Biochemist: The target is the head-tail connector protein from Ruminobacter sp.: MSVTLEEIRLYLRVDGNSDDSLIETLKDSAEQLCSDILRNDDHDVLYGTKYGKAAVLYAINYMYEHRTEADWSALKKSLRAMLSGARRESF

The starting nanobody is: QVQLVESGGGLVQPGRSLRLSCAASGYSFSRLALAWYRQAPGKQRELVASISSSGAADYADSVKGRFTISRDNGKNTVYLQMNSLKPEDTAVYYCNVYYSEYWGQGTQVTVSS

The predicted pose of the binder on its target:
């Protein structure tokens, strides 16, 4: 079950809907980043993962706080730790 | 994984239009947030426009009213329609999965008389 817009607003501590376009964009990007770490593009797999929803929310908040510059290496390190038990191995 | 290929750049006179295309491959395009960035020589790469998976668009102030981002999920393509081009728009334009490290190779746009 994917994260909802209302859950994201609560997590980011934002009121109202003035940031909804940005929030939708961050969700799209966070889901893709987490799916790439899992090496699996099926979002049901991501959200079925033990910490999948938490990882998506973590990425959203990180991107929200670092809108102009992101340390992708640091973000991916944190997300890999959260998703480590579900990541598909590749040769 | 994700591959992005830009096209449509070129040399144009001020006041003219160009349409950039970015073809995506390697996963579900309809779930992506996409962006166009540009980088002029000696300057930092800057966000120009973004479009969410549902089609919600945002623009840098410098291009509002002149540029339009759009997407065609059936062709796995995002577009940047650039009208009323100015010399200040001269840059390499990059397609990007927004808020990610996935970038295209870039297409040059030069606006000069």
């Amino acid at each position: 079950m994917s994260v909802t817009l209302e859950e994201i607003r609560l997590y980011l501590r934002v009121d109202g809907n003035s940031d909804d376009s940005l929030i939708e964009t961050l969700k799209d990007s966070a889901e893709q980043l987490c799916s790439d770490i899992l090496r699996n593009d099926d979002h049901d797999v991501l959200y079925g993962t033990k910490y999948g929803k938490a990882a998506v929310l973590y990425a959203i908040n990180y991107m929200y706080e670092h809108r102009t510059e992101a340390d992708w290496s640091a973000l991916k390190k944190s997300l890999r730790a959260m998703l480590s038990g579900a990541r598909r191995e590749s040769f | 994984q994700v591959q992005l290929v830009e096209s449509g750049g070129g040399l144009v006179q001020p006041g003219r239009s160009l349409r950039l295309s970015c073809a995506a491959s390697g996963y579900s395009f309809s779930r992506l947030a996409l962006a166009w960035y540009r980088q002029a020589p000696g300057k930092q790469r800057e966000l120009v426009a973004s479009i969410s998976s549902s089609g919600a668009a945002d623009y840098a102030d410098s291009v509002k009213g002149r540029f339009t981002i759009s997407r065609d999920n059936g062709k796995n393509t995002v577009y940047l329609q650039m009208n009323s081009l100015k010399p200040e728009d001269t840059a390499v334009y990059y397609c990007n999965v927004y808020y990610s490290e996935y970038w295209g190779q870039g297409t040059q746009v030069t606006v000069s008389s």

Every structure and binding verdict here comes from computation rather than experiment.

Is A33V/Y98N, in the binder's CDR1 and CDR3 loops, harmful or helpful?

Structural biologist: Harmful, the predictions say. Valine adds bulk to CDR1, while asparagine removes an aromatic ring from CDR3. Neither design is placed reliably on the target, so contacts cannot explain the decline. The starting design remains the running best.

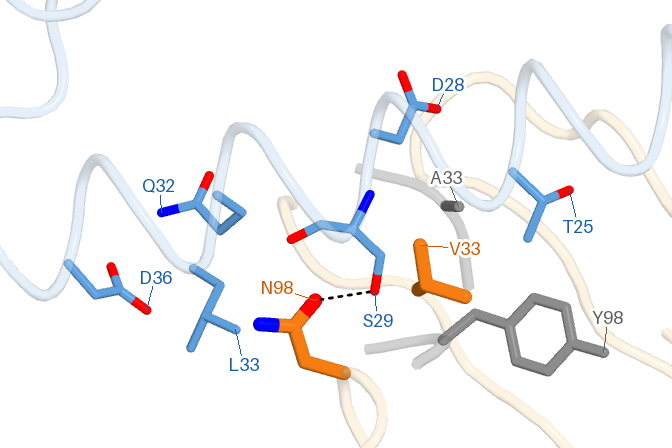
A33V/Y98N near target T25, D28, S29 and Q32, with old side chains gray, new ones orange and target residues blue. In every panel, a dashed line is a polar contact in that particular model; the discussion ignores those that don't recur across predictions.

Biochemist: Is the effect of A56G/Y99N/E101D on affinity positive, negative, or null?

Structural biologist: Negative, as modelled, so the variant is dropped. Glycine makes CDR2 more flexible, while CDR3 loses a ring and has an acidic side chain shortened. The binding geometry is uncertain before and after, and no single substitution can be blamed.

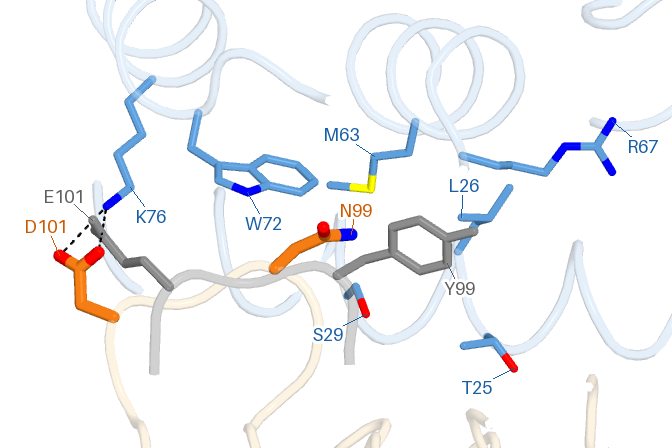
Y99N/E101D, with target M63, R67, W72 and K76.

Biochemist: Claim: the S53P/Y98F/Y99E variant and the running best bind about equally. True or false?

Structural biologist: False; the variant is predicted to bind worse and is set aside. Proline constrains the CDR2 backbone, and in CDR3 one tyrosine loses its hydroxyl while its neighbor becomes an acid. There is no dependable pose to show which matters.

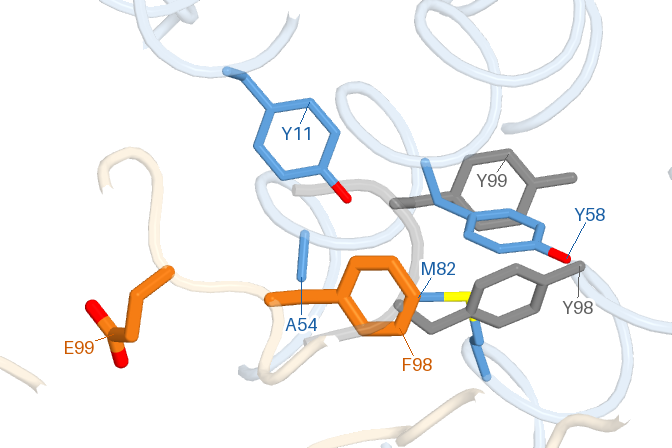
Y98F/Y99E, with the old binder laid onto the new pose beside target Y11, A54, Y58 and M82.

Biochemist: Does A33H/A56K hurt binding?

Structural biologist: Yes, it hurts predicted binding, and both alanines stay. Much larger side chains replace methyl groups in CDR1 and CDR2. Crowding is conceivable, but with neither complex well defined, that is a guess.

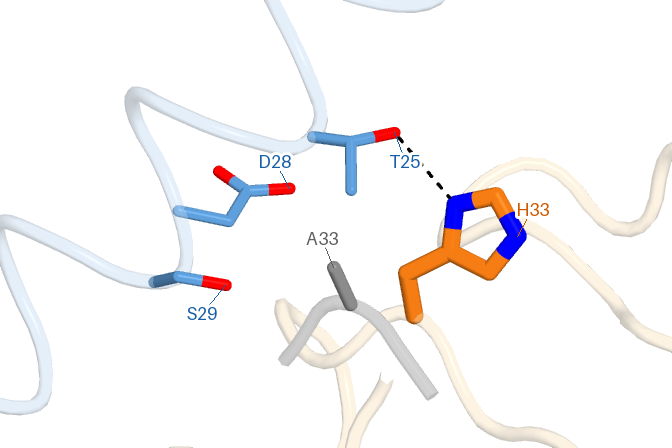
A33H, with target T25, D28 and S29.

Biochemist: Is S28T/L32Q/A56S harmful or helpful?

Structural biologist: Neither, by the computation. CDR1 gains a methyl group and trades leucine for a polar amide, while CDR2 gains a small hydroxyl. The binder still has no settled position on the target, and the running best stands.

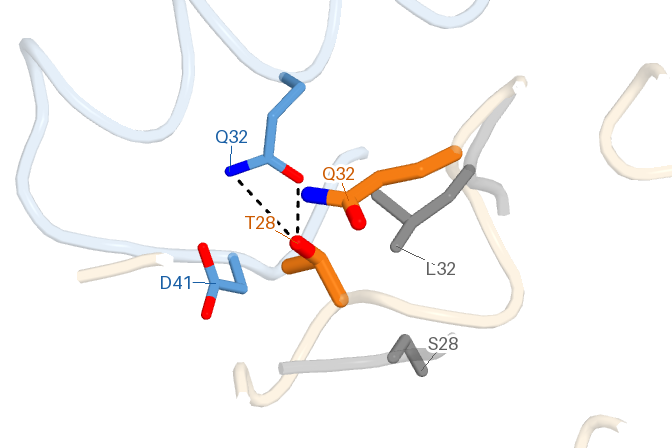
S28T/L32Q, with target Q32 and D41.

Biochemist: Is the effect of L32Q/L34V on affinity positive, negative, or null?

Structural biologist: The predicted effect is null. One CDR1 leucine turns polar and the other shrinks, without producing a trustworthy interface. Neither substitution is carried forward.

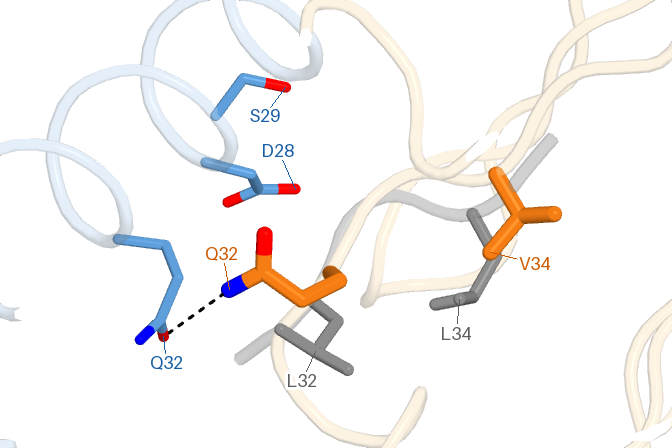
L32Q/L34V, with target D28, S29 and Q32.

Biochemist: Claim: with L32Q alone, the variant and the running best bind about equally. True or false?

Structural biologist: True, about equally in the model, as with both combinations containing it. The pose remains unresolved, and this background shows no clear preference between leucine and glutamine. Leucine stays.

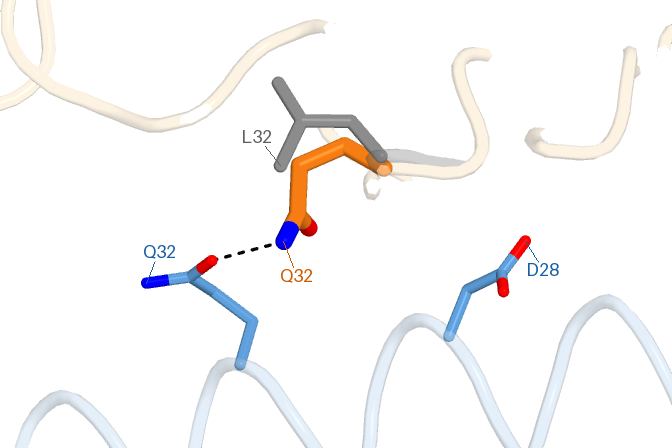
L32Q, with target D28 and Q32.

Biochemist: Does R31Q, also in CDR1, hurt binding?

Structural biologist: No, predicted binding is essentially unchanged. The arginine has no reliable contacts to compare, whereas the neutral glutamine rests against target H43 and hydrogen-bonds to it. A plausible contact need not mean an improvement, and the starting design remains the running best.

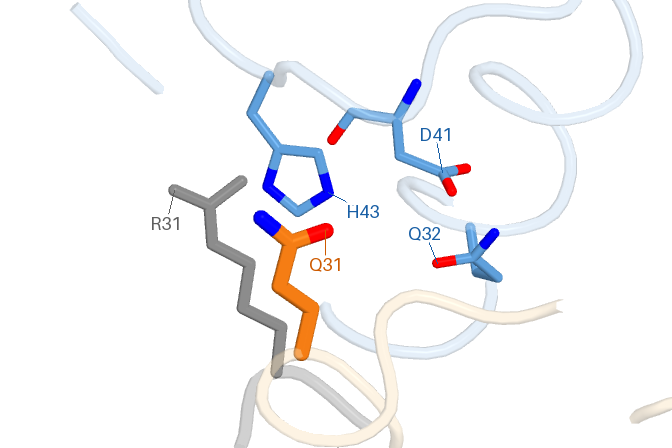
R31Q, with target Q32, D41 and H43.

Biochemist: Is S52A/Y102F harmful or helpful?

Structural biologist: Helpful, according to the predictions, and this becomes the running best. A defined pose replaces the uncertain one. In CDR2, binder A52 nestles against E24 and T25 on a target helix, while binder F102 in CDR3 makes no consistent target contact. A methyl group may suit that spot because burying it, unlike burying a hydroxyl, requires no hydrogen-bond partner. Still, the substitutions arrive together, so neither earns sole credit.

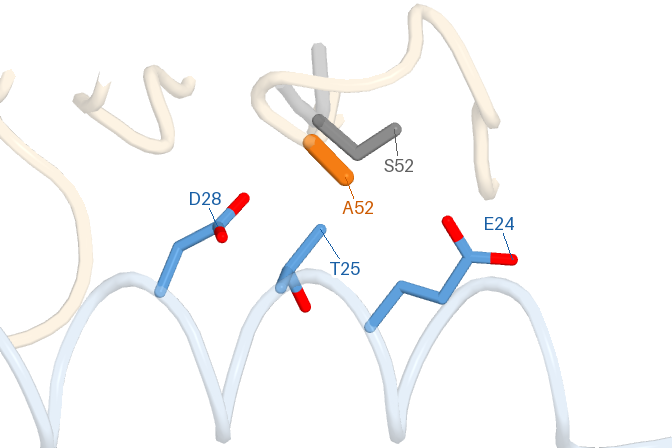
S52A, with target E24, T25 and D28.

Biochemist: On that background, is the effect of I51S/E101Q on affinity positive, negative, or null?

Structural biologist: Negative, as computed. In the running best, CDR2 residue I51 only grazes target T25, while CDR3 residue E101 forms a salt bridge with target K76. The variant loses its defined pose and is dropped. Glutamine lacks the charge for that bridge, a likely cost, although replacing isoleucine with serine could also loosen the binder's own packing.

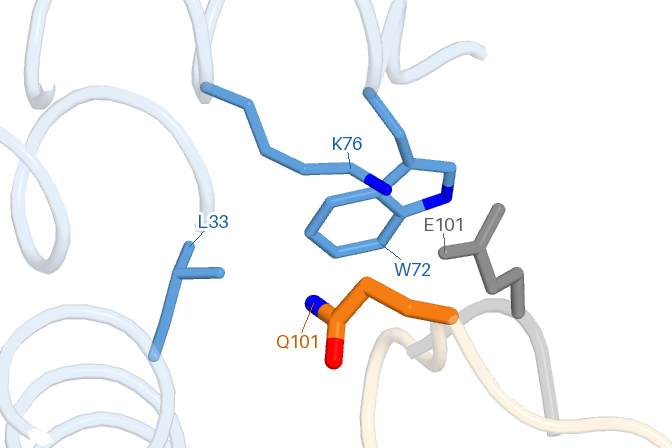
E101Q, with target L33, W72 and K76.

Biochemist: Claim: the A56E variant and the running best bind about equally. True or false?

Structural biologist: False; it is predicted to bind far worse. Binder A56 in CDR2 lightly brushes target S21 and E24, and with glutamate there, no convincing pose survives. I infer that a longer, negative side chain is repelled by target E24, perhaps with some crowding too. Alanine stays.

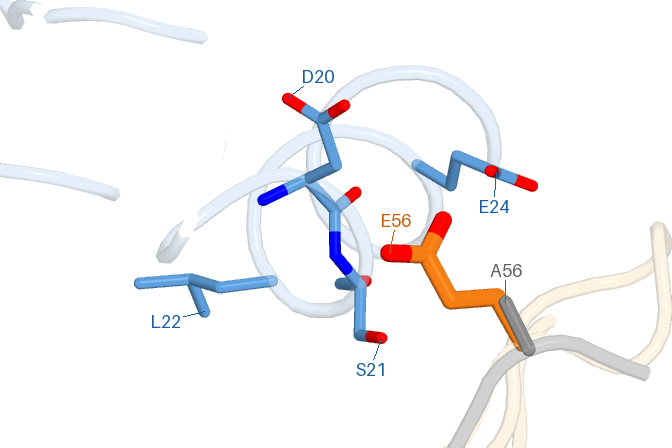
A56E, with the variant laid onto the earlier design's pose beside target D20, S21, L22 and E24.

Biochemist: Does R31Y/A33L hurt binding?

Structural biologist: Yes, it badly hurts modelled binding. In the running best's CDR1, R31 hydrogen-bonds to the backbone of target D41 and leans on target H43, while binder A33 fits against target T25 and D28. The variant cannot be placed reliably and is discarded. Leucine may be too big to sit against the helix, and tyrosine may fail to reproduce arginine's bond, but those effects cannot be separated.

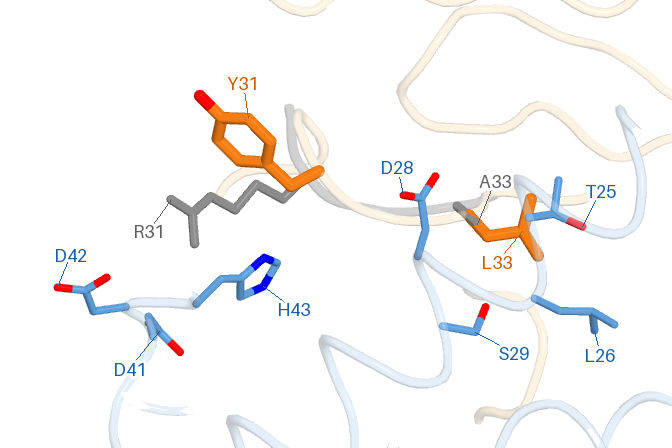
R31Y/A33L, with the variant laid onto the earlier design's pose beside target T25, D28, D41 and H43.

Biochemist: Is L32N/Y99Q harmful or helpful?

Structural biologist: Very harmful, the predictions suggest. Binder L32 lies against target Q32. In CDR3, binder Y99 packs among target L26, M63, R67 and W72, and hydrogen-bonds to the M63 backbone. With the two amides, the pose becomes uncertain. Losing a broad ring from that largely hydrophobic patch is a plausible cause, though the lost leucine may contribute. The running best stands.

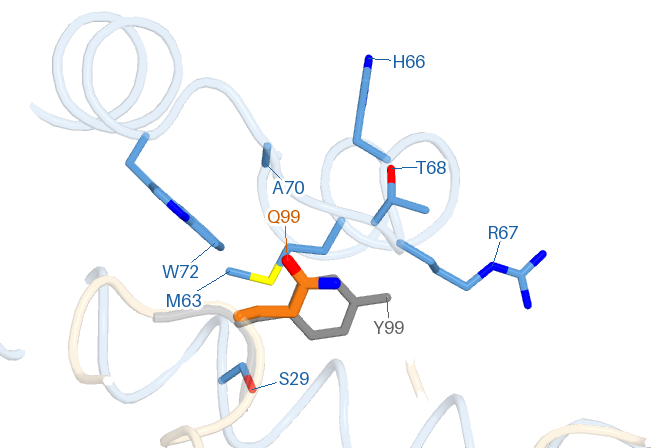
Y99Q, with target M63, H66, R67 and W72.

Biochemist: Is the effect of R31K/I51V/A56V on affinity positive, negative, or null?

Structural biologist: Negative in the model, so none is kept. Lysine preserves the charge but may miss arginine's bond to the target D41 backbone. One valine trims the side chain near target T25, and the other adds branching near target S21 and E24. The variant's placement is too doubtful to reveal the cause.

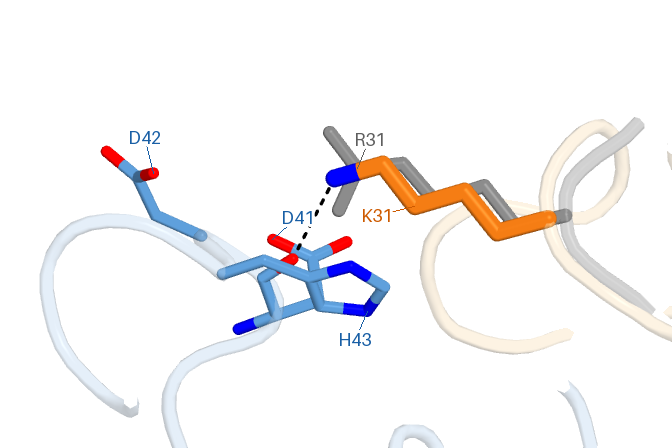
R31K, with target D41, D42 and H43.

Biochemist: Claim: with I51V alone, the variant and the running best bind about equally. True or false?

Structural biologist: True, their predicted binding is about equal. Both side chains just skim target T25, so the extra carbon seems to matter little. This points to R31K, A56V or the combination as the previous variant's problem. Isoleucine is retained.

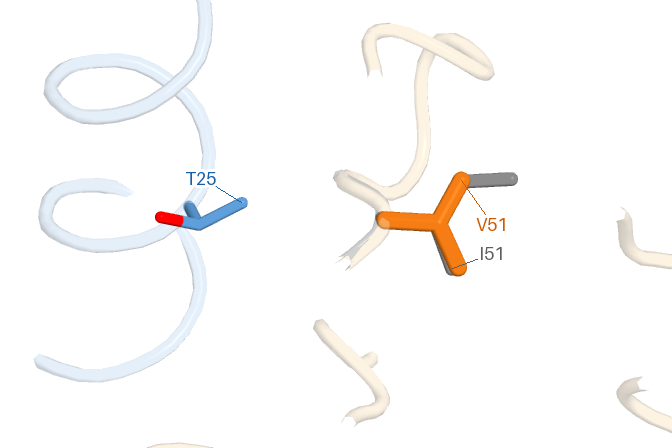
I51V, with target T25.

Biochemist: Does A52Y/A56D hurt binding?

Structural biologist: Yes, predicted binding falls sharply, and both alanines stay. Binder A52 sits against target E24 and T25, where a tyrosine ring may not fit. Aspartate at binder position 56 would bring negative charge near target E24, echoing A56E. Both explanations are inferences, since the variant has no credible pose of its own.

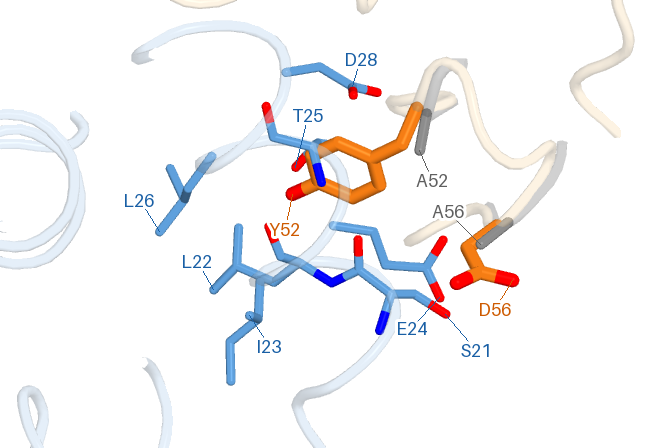
A52Y/A56D, with the variant laid onto the earlier design's pose beside target S21, E24, T25 and D28.

Biochemist: Is D58W, in CDR2, harmful or helpful?

Structural biologist: Very helpful, as computed, and it becomes the running best. Aspartate hardly reaches target S21, whereas tryptophan packs against both S21 and L22. Covering that leucine with a nonpolar surface probably helps, as may removing an acid near an acidic helix.

Other contacts shift too. Binder R31 gains a hydrogen bond to target H43, and target T25 gains packing from binder S50 and a hydrogen bond from binder Y98. Meanwhile, binder Y98 loses its backbone hydrogen bond to target S29, and binder Y99 loses its packing against target L26 and R67.

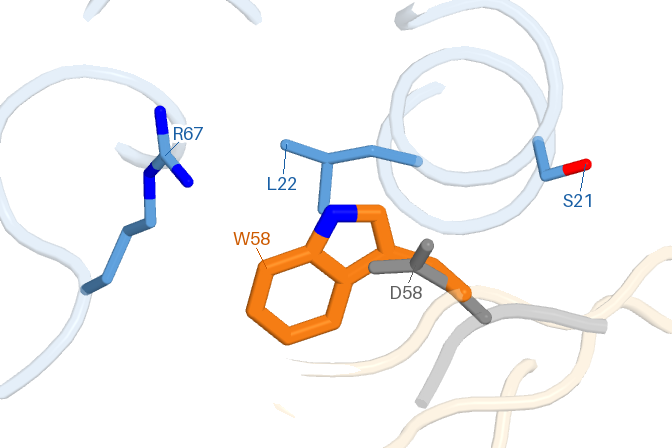
D58W, with target S21, L22 and R67.

Biochemist: Is the effect of S28Q/L32I/W58L on affinity positive, negative, or null?

Structural biologist: Strongly positive in the predictions, and all three are carried forward. In CDR1, binder S28 has no lasting target contact, while its glutamine replacement just reaches target D41. Binder I32 keeps leucine's contact with target Q32. Binder L58 covers target S21 and L22 as tryptophan does, so that contact needs no aromatic ring.

Elsewhere, binder Y27 now packs against target Q32 and D36 and hydrogen-bonds to D36. Lost are binder R31's hydrogen bond to target H43, binder S50's packing against target T25, and binder A57's backbone hydrogen bond to target S21. A better-seated CDR1 could explain the gain, but no individual substitution can be credited.

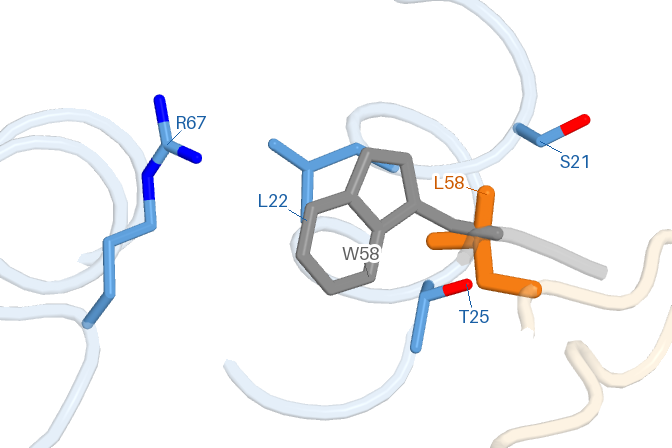
W58L, with target S21, L22, T25 and R67.

Biochemist: Which design is best overall?

Structural biologist: That one, which has a confidently modelled interface and is predicted to bind far better than the start. It carries S28Q/L32I/S52A/D58L/Y102F, and its sequence is: QVQLVESGGGLVQPGRSLRLSCAASGYQFSRIALAWYRQAPGKQRELVASIASSGAALYADSVKGRFTISRDNGKNTVYLQMNSLKPEDTAVYYCNVYYSEFWGQGTQVTVSS

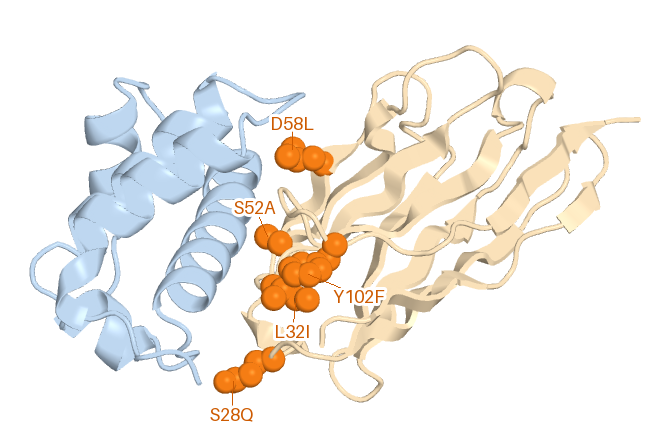
The whole final complex, with the target pale blue, the binder pale orange and side chains that differ from the start as orange spheres.

Biochemist: What does this target want from a binder?

Structural biologist: The predictions favor close packing along the target's helical stretch from S21 to D36. That means small side chains at binder positions 33, 52 and 56, and a hydrophobic one at 58, such as leucine or tryptophan, over target S21 and L22. Hydroxyl groups suit the helix's acids: binder S53, S54 and Y27 hydrogen-bond to target D28, E24 and D36, respectively. Binder I32 supplies a nonpolar surface against target Q32, and binder R31 reaches the backbone of target D41.

In CDR3, they favor aromatic rings beside an acid. Binder Y98 rests on target T25 and makes a backbone hydrogen bond to target S29. Binder Y99 lies among target M63, H66, A70 and W72, hydrogen-bonding to the backbones of target H66 and E69. Binder E101 packs against target W72 and pairs with target K76. Many of these preferences rest on modelled contacts or combined substitutions, so they are less certain than the single-substitution results at positions 56 and 58.

The predictions argue most clearly against acids at those two binder positions. More tentatively, they disfavor bulk at 33 or 52, removing the ring at 99, and neutralizing the charge at 101.